Nanobody design review: a Parabasalia prefoldin subunit

The target is a prefoldin subunit family protein from Parabasalia, possibly a single domain of it.

Target sequence: MTVRREFPEEQKKQYYKLCAEDDRLGDNLAKFSAQLELELRQRRTKYLTRHEISKLNPSVPVYQSCGKAFILDTVPNTLTTLRSDLAQADKHILMIKKTGIHIQAQQAQIKGQINELLRSVLNK

Starting nanobody, numbered sequentially like the target: QVQLVESGGGLVQAGGSLRLSCAASGRTLGPNAMGWFRQAPGKERESVAAIYSSGGSTHYADSVKGRFTISRDNSKNTVYLQMNSLKPEDTAVYYCAATYVDRRTRKSSSIYWGQGTQVTVSS

The two are predicted to dock like this:
């Protein structure tokens, strides 16, 4: 025969507090996942652009956007800029990944606390 | 009224395997967490394994990690404990437990326990 018990009031309040923190961390992870996806897409665009520019005759003019205008540039200068931009993108992507790992660790700890709370009330 | 129905216990030789089942019924929404606890004679009841509906997370006692696997069939609100490489130290009454807590409405919350199933591991 199944036995029923009331969830103790103090532990119930703590349970809801931990669940709210779990939700907050999940929302943050979703935001960082979206940011990472955007950064990866932008990096891929720059990578493909560098690949196509590298095929051009060096004398071909290259126009780059600058705010609301375009700036005339050379193939060698454009390639140098793209390499710098790709290096910076890689640094940003790494930082976003590290932040995501940190948030995942925090969420794992909160889920562990929820589990411990549930185990403690079951032992009463 | 919630009911937890346990099955799969019995006598097994050391090194053998058993699979415990616990079916939860009586509510439309499934439990937030289901788990297995065990109590050996003269000892305190201890957590063995748990599975949580949020993200499908699991937890195992250190003494059973690598040997026991908890899993859930959401369509049947049933949790399973696959116990491999059984040792005489695993001999205990195994209890299924479930929690029902509504994260959104904060309505009443309840904890349910099954009657237990005996697992005996002989050398």
């Amino acid at each position: 025969m199944t036995v029923r018990r009331e969830f103790p009031e103090e532990q119930k309040k703590q349970y809801y507090k931990l669940c709210a923190e779990d939700d907050r961390l999940g929302d943050n992870l979703a935001k960082f996942s979206a940011q990472l996806e955007l950064e990866l897409r932008q990096r891929r665009t720059k990578y493909l652009t560098r690949h196509e520019i590298s095929k051009l005759n060096p004398s071909v003019p290259v126009y780059q956007s600058c705010g609301k205008a375009f700036i005339l540039d050379t193939v060698p200068n454009t390639l140098t800029t793209l390499r710098s931009d790709l290096a910076q993108a890689d640094k940003h992507i790494l930082m976003i990944k590290k932040t995501g790992i940190h948030i995942q660790a925090q969420q794992a700890q909160i889920k562990g606390q929820i589990n411990e709370l549930l185990r403690s009330v079951l032992n009463k | 009224q919630v009911q937890l129905v346990e099955s799969g216990g019995g006598l097994v030789q050391a090194g053998g395997s058993l699979r415990l089942s616990c079916a939860a019924s009586g509510r439309t929404l499934g439990p937030n967490a289901m788990g297995w606890f065990r109590q050996a004679p003269g000892k305190e009841r201890e957590s063995v394994a748990a599975i949580y509906s949020s993200g499908g997370s699991t937890h195992y006692a250190d003494s059973v990690k690598g040997r026991f696997t908890i899993s859930r069939d959401n369509s049947k609100n049933t949790v399973y404990l696959q116990m491999n490489s059984l040792k005489p130290e695993d001999t205990a009454v195994y209890y299924c437990a479930a929690t029902y807590v509504d994260r959104r409405t904060r309505k009443s919350s309840s904890i349910y326990w099954g009657q237990g199933t005996q697992v005996t591991v002989s050398s």

All structures and effects on binding described here are computational predictions, not measurements.

1. Asp102Phe + Ser109Ile + Ile111Thr + Tyr112Val alters the binder's CDR3. Asp102 grazes target Tyr16, and Tyr112 lies against target Thr2 and Arg4, hydrogen-bonding to the latter. Ser109 and Ile111 make backbone hydrogen bonds with target Phe7 and Arg5, respectively, and Ile111 also contacts target Phe7, Val121 and Leu122. The predicted effect on binding is strongly unfavorable. No reliable pose emerges. The mutations may disturb the backbone pairing, but none can be singled out.

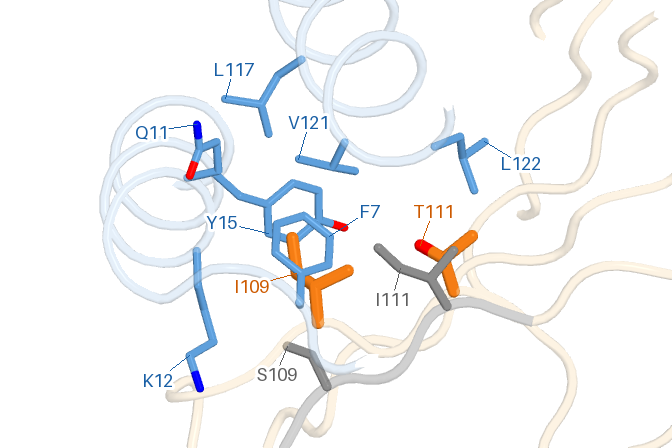
Ile111Thr and Ser109Ile on the earlier pose near target Phe7, Lys12, Val121 and Leu122, with old side chains gray, new ones orange and target residues blue. Throughout, dashed lines are the polar contacts of just the one model drawn; the text counts only contacts that most of the models share.

2. Tyr52Lys + Arg103Ser changes two loops. In CDR2, Tyr52 rests on target Asn115 and Leu118. In CDR3, Arg103 forms salt bridges with target Asp22 and Asp23, and both touches Cys19 and hydrogen-bonds to its backbone. Relative to the working design, still the starting sequence, this variant is expected to reduce binding sharply. Its placement is uncertain. Losing an aromatic contact and the salt bridges could each contribute.

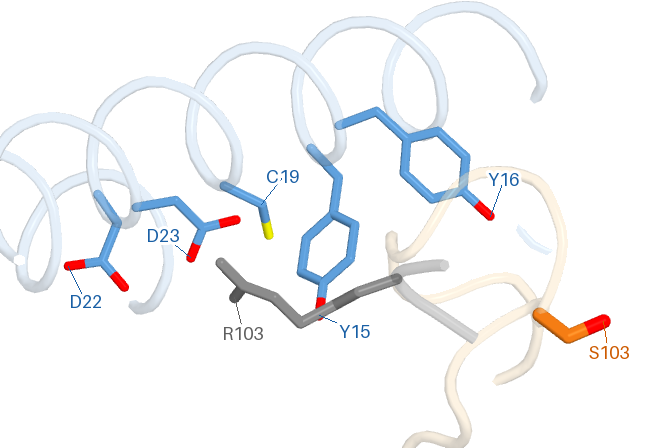
Arg103Ser on the earlier pose, near target Cys19, Asp22 and Asp23.

3. Arg103Ile changes only the arginine that pairs with target Asp22 and Asp23. The modelled outcome is a less stable complex, with no dependable pose. Isoleucine offers neither a positive charge nor a side-chain hydrogen-bond donor, which probably leaves this acidic patch without a partner.

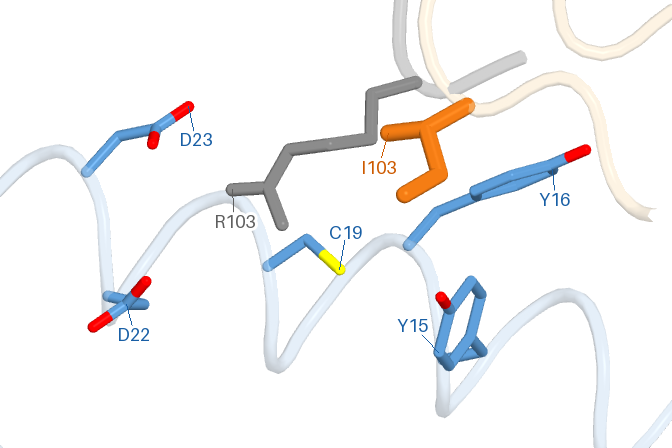
Arg103Ile with target Cys19, Asp22 and Asp23.

4. Arg103Trp + Ser110Trp replaces the same arginine and a CDR3 serine that hydrogen-bonds to target Arg4. The computed effect on binding is very unfavorable, and the binder cannot be placed with confidence. Two polar contacts give way to bulky rings, so lost charge and crowding are both plausible causes.

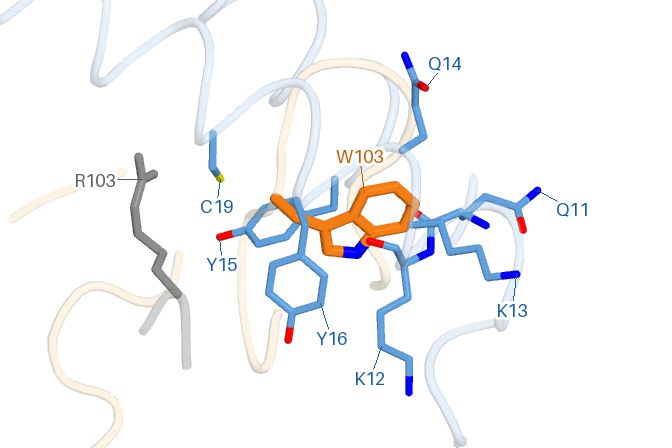
Arg103Trp on the earlier pose, near target Tyr15, Tyr16 and Cys19.

5. Arg103Met puts a long, flexible, neutral side chain in place of the one reaching target Cys19, Asp22 and Asp23. This variant is predicted to reduce binding, and it yields no trustworthy pose. Together with the isoleucine result, this suggests that length and nonpolar contact cannot replace arginine's charged tip.

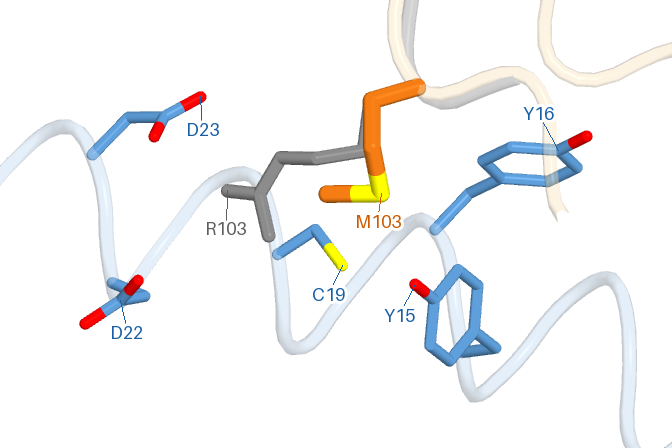
Arg103Met on the earlier pose, near target Cys19, Asp22 and Asp23.

6. Ile111Asp changes the residue that pairs with the backbone of target Arg5 while contacting Phe7, Val121 and Leu122. In the model, it greatly destabilizes the complex, leaving no credible pose. The likely cost is burying a carboxylate among hydrophobic side chains.

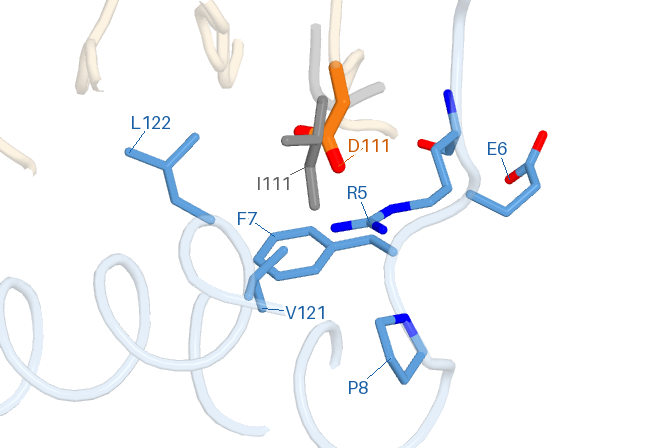
Ile111Asp with target Arg5, Phe7, Val121 and Leu122.

7. Asn32Gly + Ser57Pro + Val101Ala + Arg103Asn spans all three CDRs. Asn32 and Ser57 only brush target Tyr15 and Lys111, respectively. Val101 sits against target Phe7, Tyr15 and Tyr16, and Arg103 holds the aspartate pair. The predicted effect on binding is heavily unfavorable, with the pose unresolved. Removing Arg103 is already costly alone, and trimming Val101 or altering loop flexibility may add to that.

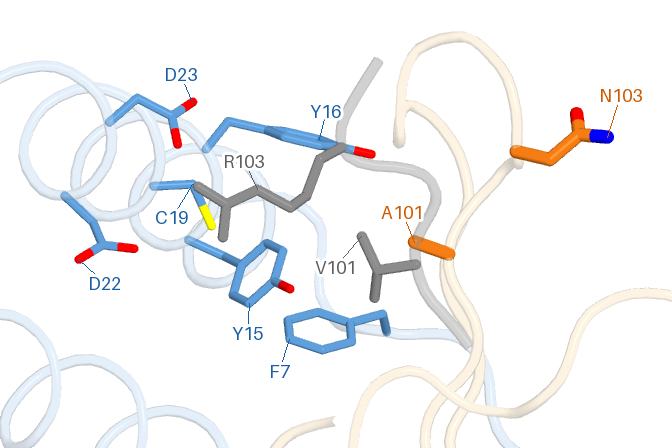
Arg103Asn and Val101Ala on the earlier pose, near target Phe7, Tyr15, Tyr16, Asp22 and Asp23.

8. Thr105Gly removes a CDR3 side chain that has no consistent contact with the target. The variant is expected to improve binding and becomes the working design. Gly105 only skims target Tyr16, while binder Val101 and Arg106 lose their packing against it. The contacts do not explain the gain, though glycine may let the loop turn with less strain.

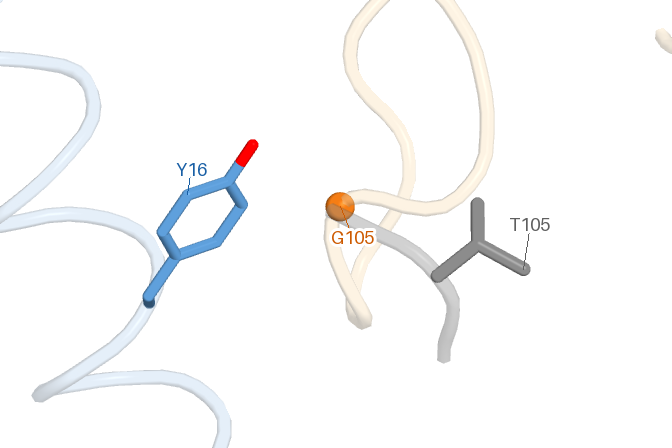
Thr105Gly with target Tyr16.

9. Ser109Phe replaces a serine that now contacts target Phe7 and hydrogen-bonds to Lys12. The computed outcome is a much less stable complex, with no settled pose. Although the neighboring Phe7 might seem to invite an aromatic partner, there is probably too little room for a ring.

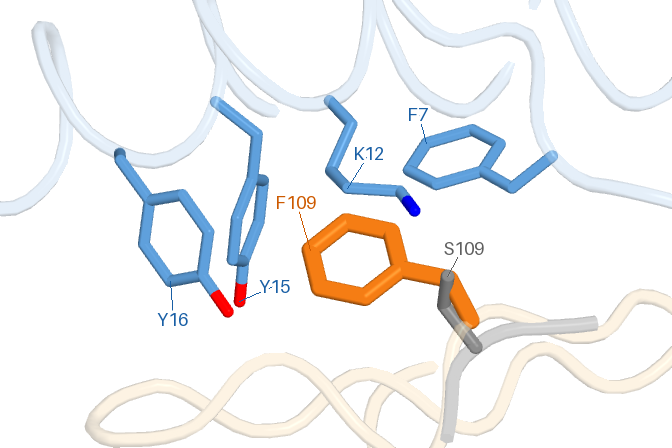
Ser109Phe with target Phe7, Lys12, Tyr15 and Tyr16.

10. Ser57Gly + Ala98Pro changes a CDR2 residue in light contact with target Asn115 and a CDR3 residue in light contact with Leu122. The modelled effect on binding is severely unfavorable, and no reliable pose is found. Such marginal contacts cannot account for this. Proline lacks a backbone NH and may distort the base of CDR3, but it is not tested alone.

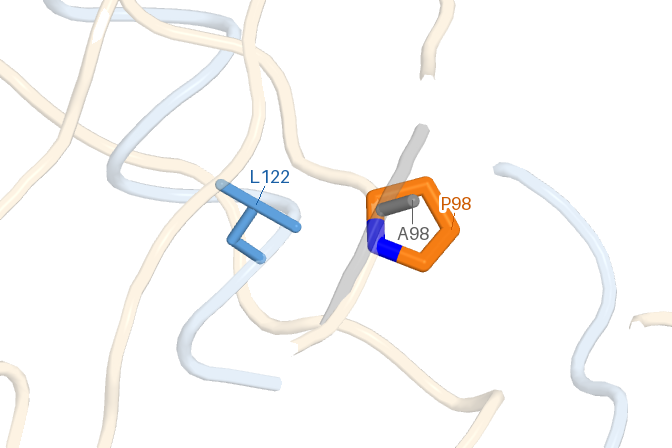
Ala98Pro on the earlier pose, near target Leu122.

11. Tyr52Phe + Ser54Ile alters CDR2. Tyr52 now lies against target Asn115, Leu118 and Arg119 and hydrogen-bonds to the Asn115 backbone, while Ser54 just reaches Asn115. This variant is predicted to improve binding, and both mutations join the working design. Phe52 keeps the three packing contacts without the hydrogen bond. Ile54 packs against target Lys111 and Ile114, and its backbone hydrogen-bonds to Asn115. Wider nonpolar coverage of this helix is a plausible reason, though the two contributions cannot be separated.

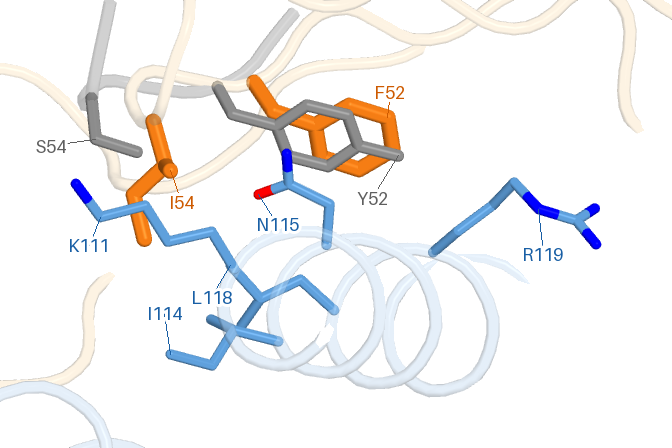
Tyr52Phe and Ser54Ile with target Lys111, Ile114, Asn115, Leu118 and Arg119.

12. Gly35Leu + His59Asn + Ala97Ile + Tyr112Arg touches all three CDRs. Gly35 and Ala97 graze target Leu122, His59 rests on Arg119, and Tyr112 covers Thr2 and Arg4. The modelled complex is greatly destabilized. Leu35 gains contact with target Leu118, and binder Val101 regains Tyr16, but Ile97 adds little and Asn59 leaves Arg119. Arg112 brings a positive charge beside target Arg4. Elsewhere, binder Ser110 loses its hydrogen bond to Arg4, Ser109 its contact with Phe7, and Phe37 its contact with Asn123. Repulsion and loosened pairing may outweigh the added packing.

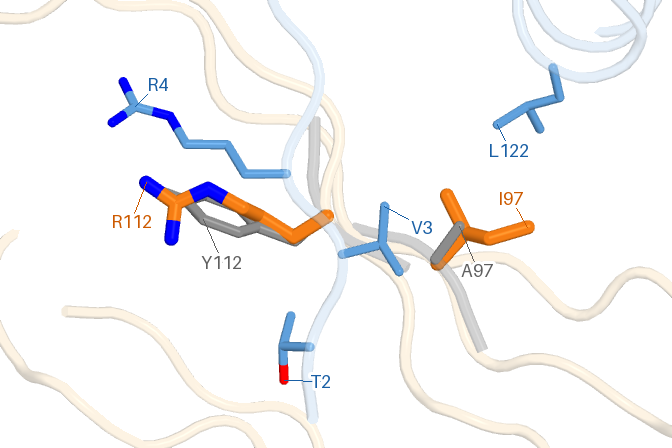
Tyr112Arg and Ala97Ile near target Thr2, Arg4 and Leu122, with the old binder laid onto the new pose.

13. Ser110Val replaces the serine that touches and hydrogen-bonds to target Arg4. The expected effect on binding is strongly unfavorable. Val110 makes no lasting contact with the target. Only this position changes, so the serine appears important, probably because its small side chain offers a hydroxyl to the arginine.

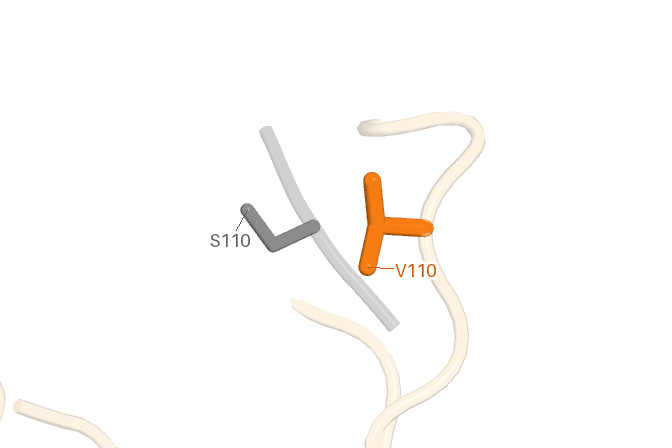
Ser110Val, with the old binder laid onto the new pose and no target residue near enough to draw.

14. Asn32Arg + Ile111Gly changes a CDR1 residue now hydrogen-bonded to target Tyr15 and the CDR3 residue against target Arg5, Phe7 and Val121. The variant is computed to reduce binding sharply and has no dependable pose. Glycine may leave a cavity and slacken the paired backbone, while arginine may not fit at position 32.

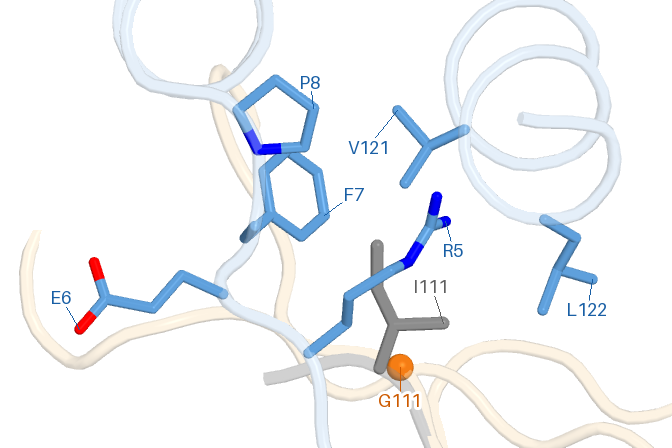
Ile111Gly on the earlier pose, near target Arg5, Phe7, Val121 and Leu122.

15. Thr99Ile + Arg106Tyr + Ser109Gly + Ile111Val lies within CDR3. Thr99 contacts target Leu122, Arg106 has no steady partner, Ser109 touches Phe7, and Ile111 pairs with Arg5 and packs against it, Phe7 and Val121. The predicted outcome is a more stable complex, so all four are carried forward. Ile99 reaches target Phe7, Leu118, Val121 and Leu122. Val111 gives up its packing but keeps the backbone bond, Gly109 makes a backbone bond with Phe7, and Tyr106 stays free. Ile99 may take over the hydrophobic cluster as positions 109 and 111 shrink, although no variant isolates this.

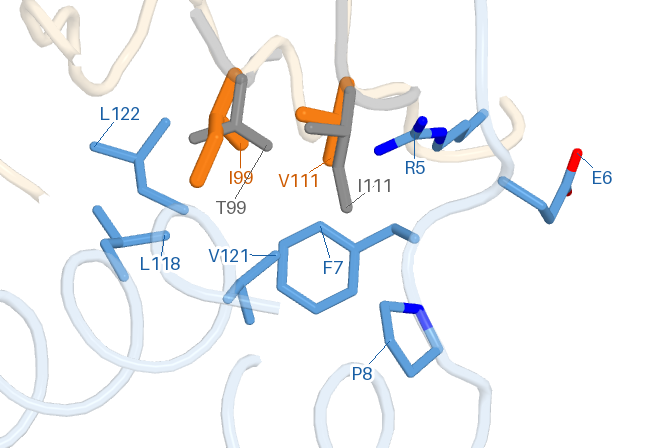
Ile111Val and Thr99Ile with target Arg5, Phe7, Leu118, Val121 and Leu122.

16. Asp102Tyr + Gly109Arg replaces an aspartate that brushes target Tyr15 and Tyr16 and the glycine paired with Phe7. The modelled effect on binding is very unfavorable. Tyr102 only grazes Tyr15. Arg109 keeps the backbone bond, contacts target Phe7 and Lys12, and hydrogen-bonds to Tyr16, but its charge sits close to Lys12. Repulsion or bulk could outweigh these extra contacts, and losing Asp102 may also matter.

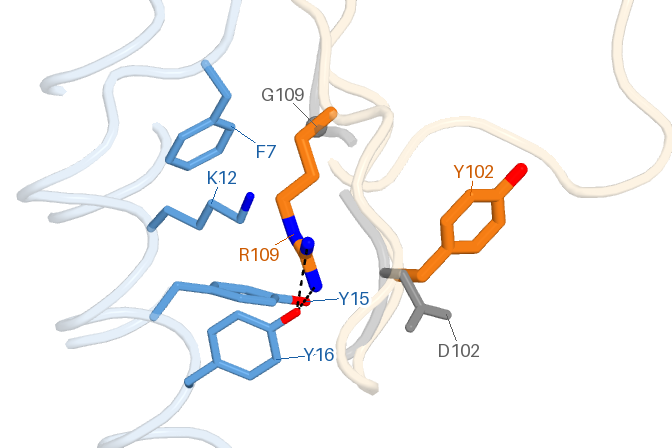
Gly109Arg and Asp102Tyr with target Phe7, Lys12, Tyr15 and Tyr16.

17. Phe52Trp + Ile54Val + Arg103Gln + Gly109Arg changes both CDR2 residues packed along the target helix from Lys111 to Arg119, the partner of target Asp22 and Asp23, and the glycine at Phe7. This variant is expected to weaken binding greatly, and its pose is undetermined. It repeats two suspect changes, lost charge at 103 and bulk at 109, so it says little about the CDR2 mutations.

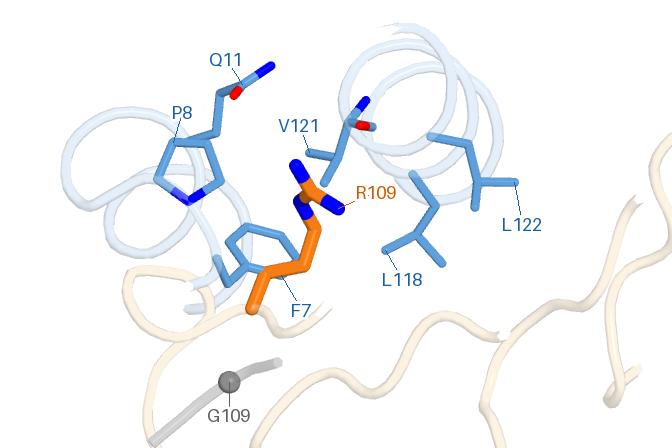
Gly109Arg on the earlier pose, near target Phe7, Pro8 and Gln11.

18. Ile54Tyr + His59Ala + Val111Glu + Tyr112Asp alters CDR2 and CDR3. Ile54 contacts target Lys111, Ile114 and Asn115, His59 rests on Arg119, Val111 pairs with Arg5, and Tyr112 covers Thr2 and Arg4. The computed outcome is a far less stable complex with no credible pose. Acidic residues might seem suited to the target's arginines, but Glu111 probably faces the hydrophobic cluster, as with Ile111Asp. The other three mutations may contribute too.

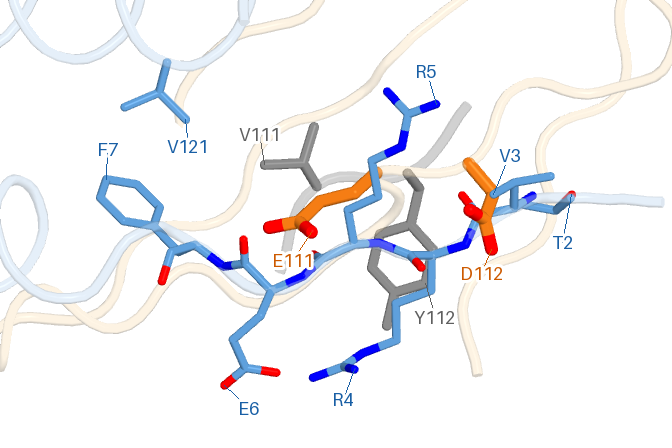
Val111Glu and Tyr112Asp on the earlier pose, near target Thr2, Arg4, Arg5, Phe7 and Val121.

The best design overall is variant 15, which carries Tyr52Phe + Ser54Ile + Thr99Ile + Thr105Gly + Arg106Tyr + Ser109Gly + Ile111Val. It is predicted to bind far better than the start, with moderate confidence in the interface.

Final sequence: QVQLVESGGGLVQAGGSLRLSCAASGRTLGPNAMGWFRQAPGKERESVAAIFSIGGSTHYADSVKGRFTISRDNSKNTVYLQMNSLKPEDTAVYYCAAIYVDRRGYKSGSVYWGQGTQVTVSS

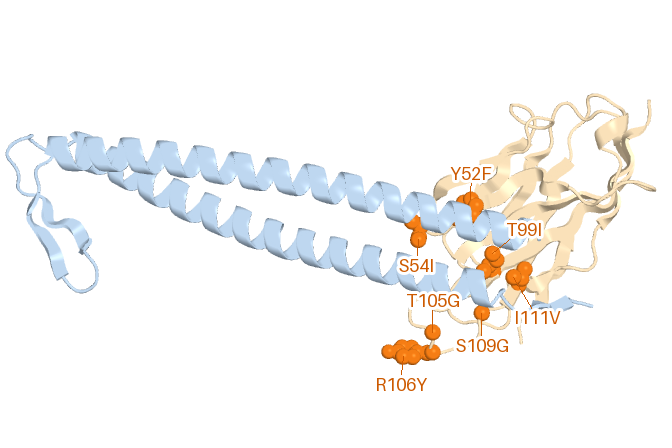
The final complex, with the target pale blue, the binder pale orange and side chains that differ from the start shown as orange spheres.

The predictions favor a binder that pairs with the target's N-terminal strand while packing against its helices. Binder Gly109, Val111 and Trp113 make backbone bonds with target Phe7, Arg5 and Val3, respectively, while Ser110 and Tyr112 engage Arg4. Target Phe7, Leu118, Val121 and Leu122 suit a branched hydrophobic residue at binder position 99, with isoleucine or valine at 111. Nonpolar Phe52 and Ile54, together with His59, cover the target helix from Lys111 to Arg119. Target Asp22 and Asp23 call for arginine at 103, since every variant replacing it fares worse. Glycine is favored at 105, for reasons the contacts leave open.

The clearest things to avoid, each tested alone, are a neutral residue at 103, a bulky ring at 109, valine in place of Ser110 and an acid at 111. Combined mutations also argue, less firmly, against proline at 98 and against positive charges beside target Arg4 or Lys12.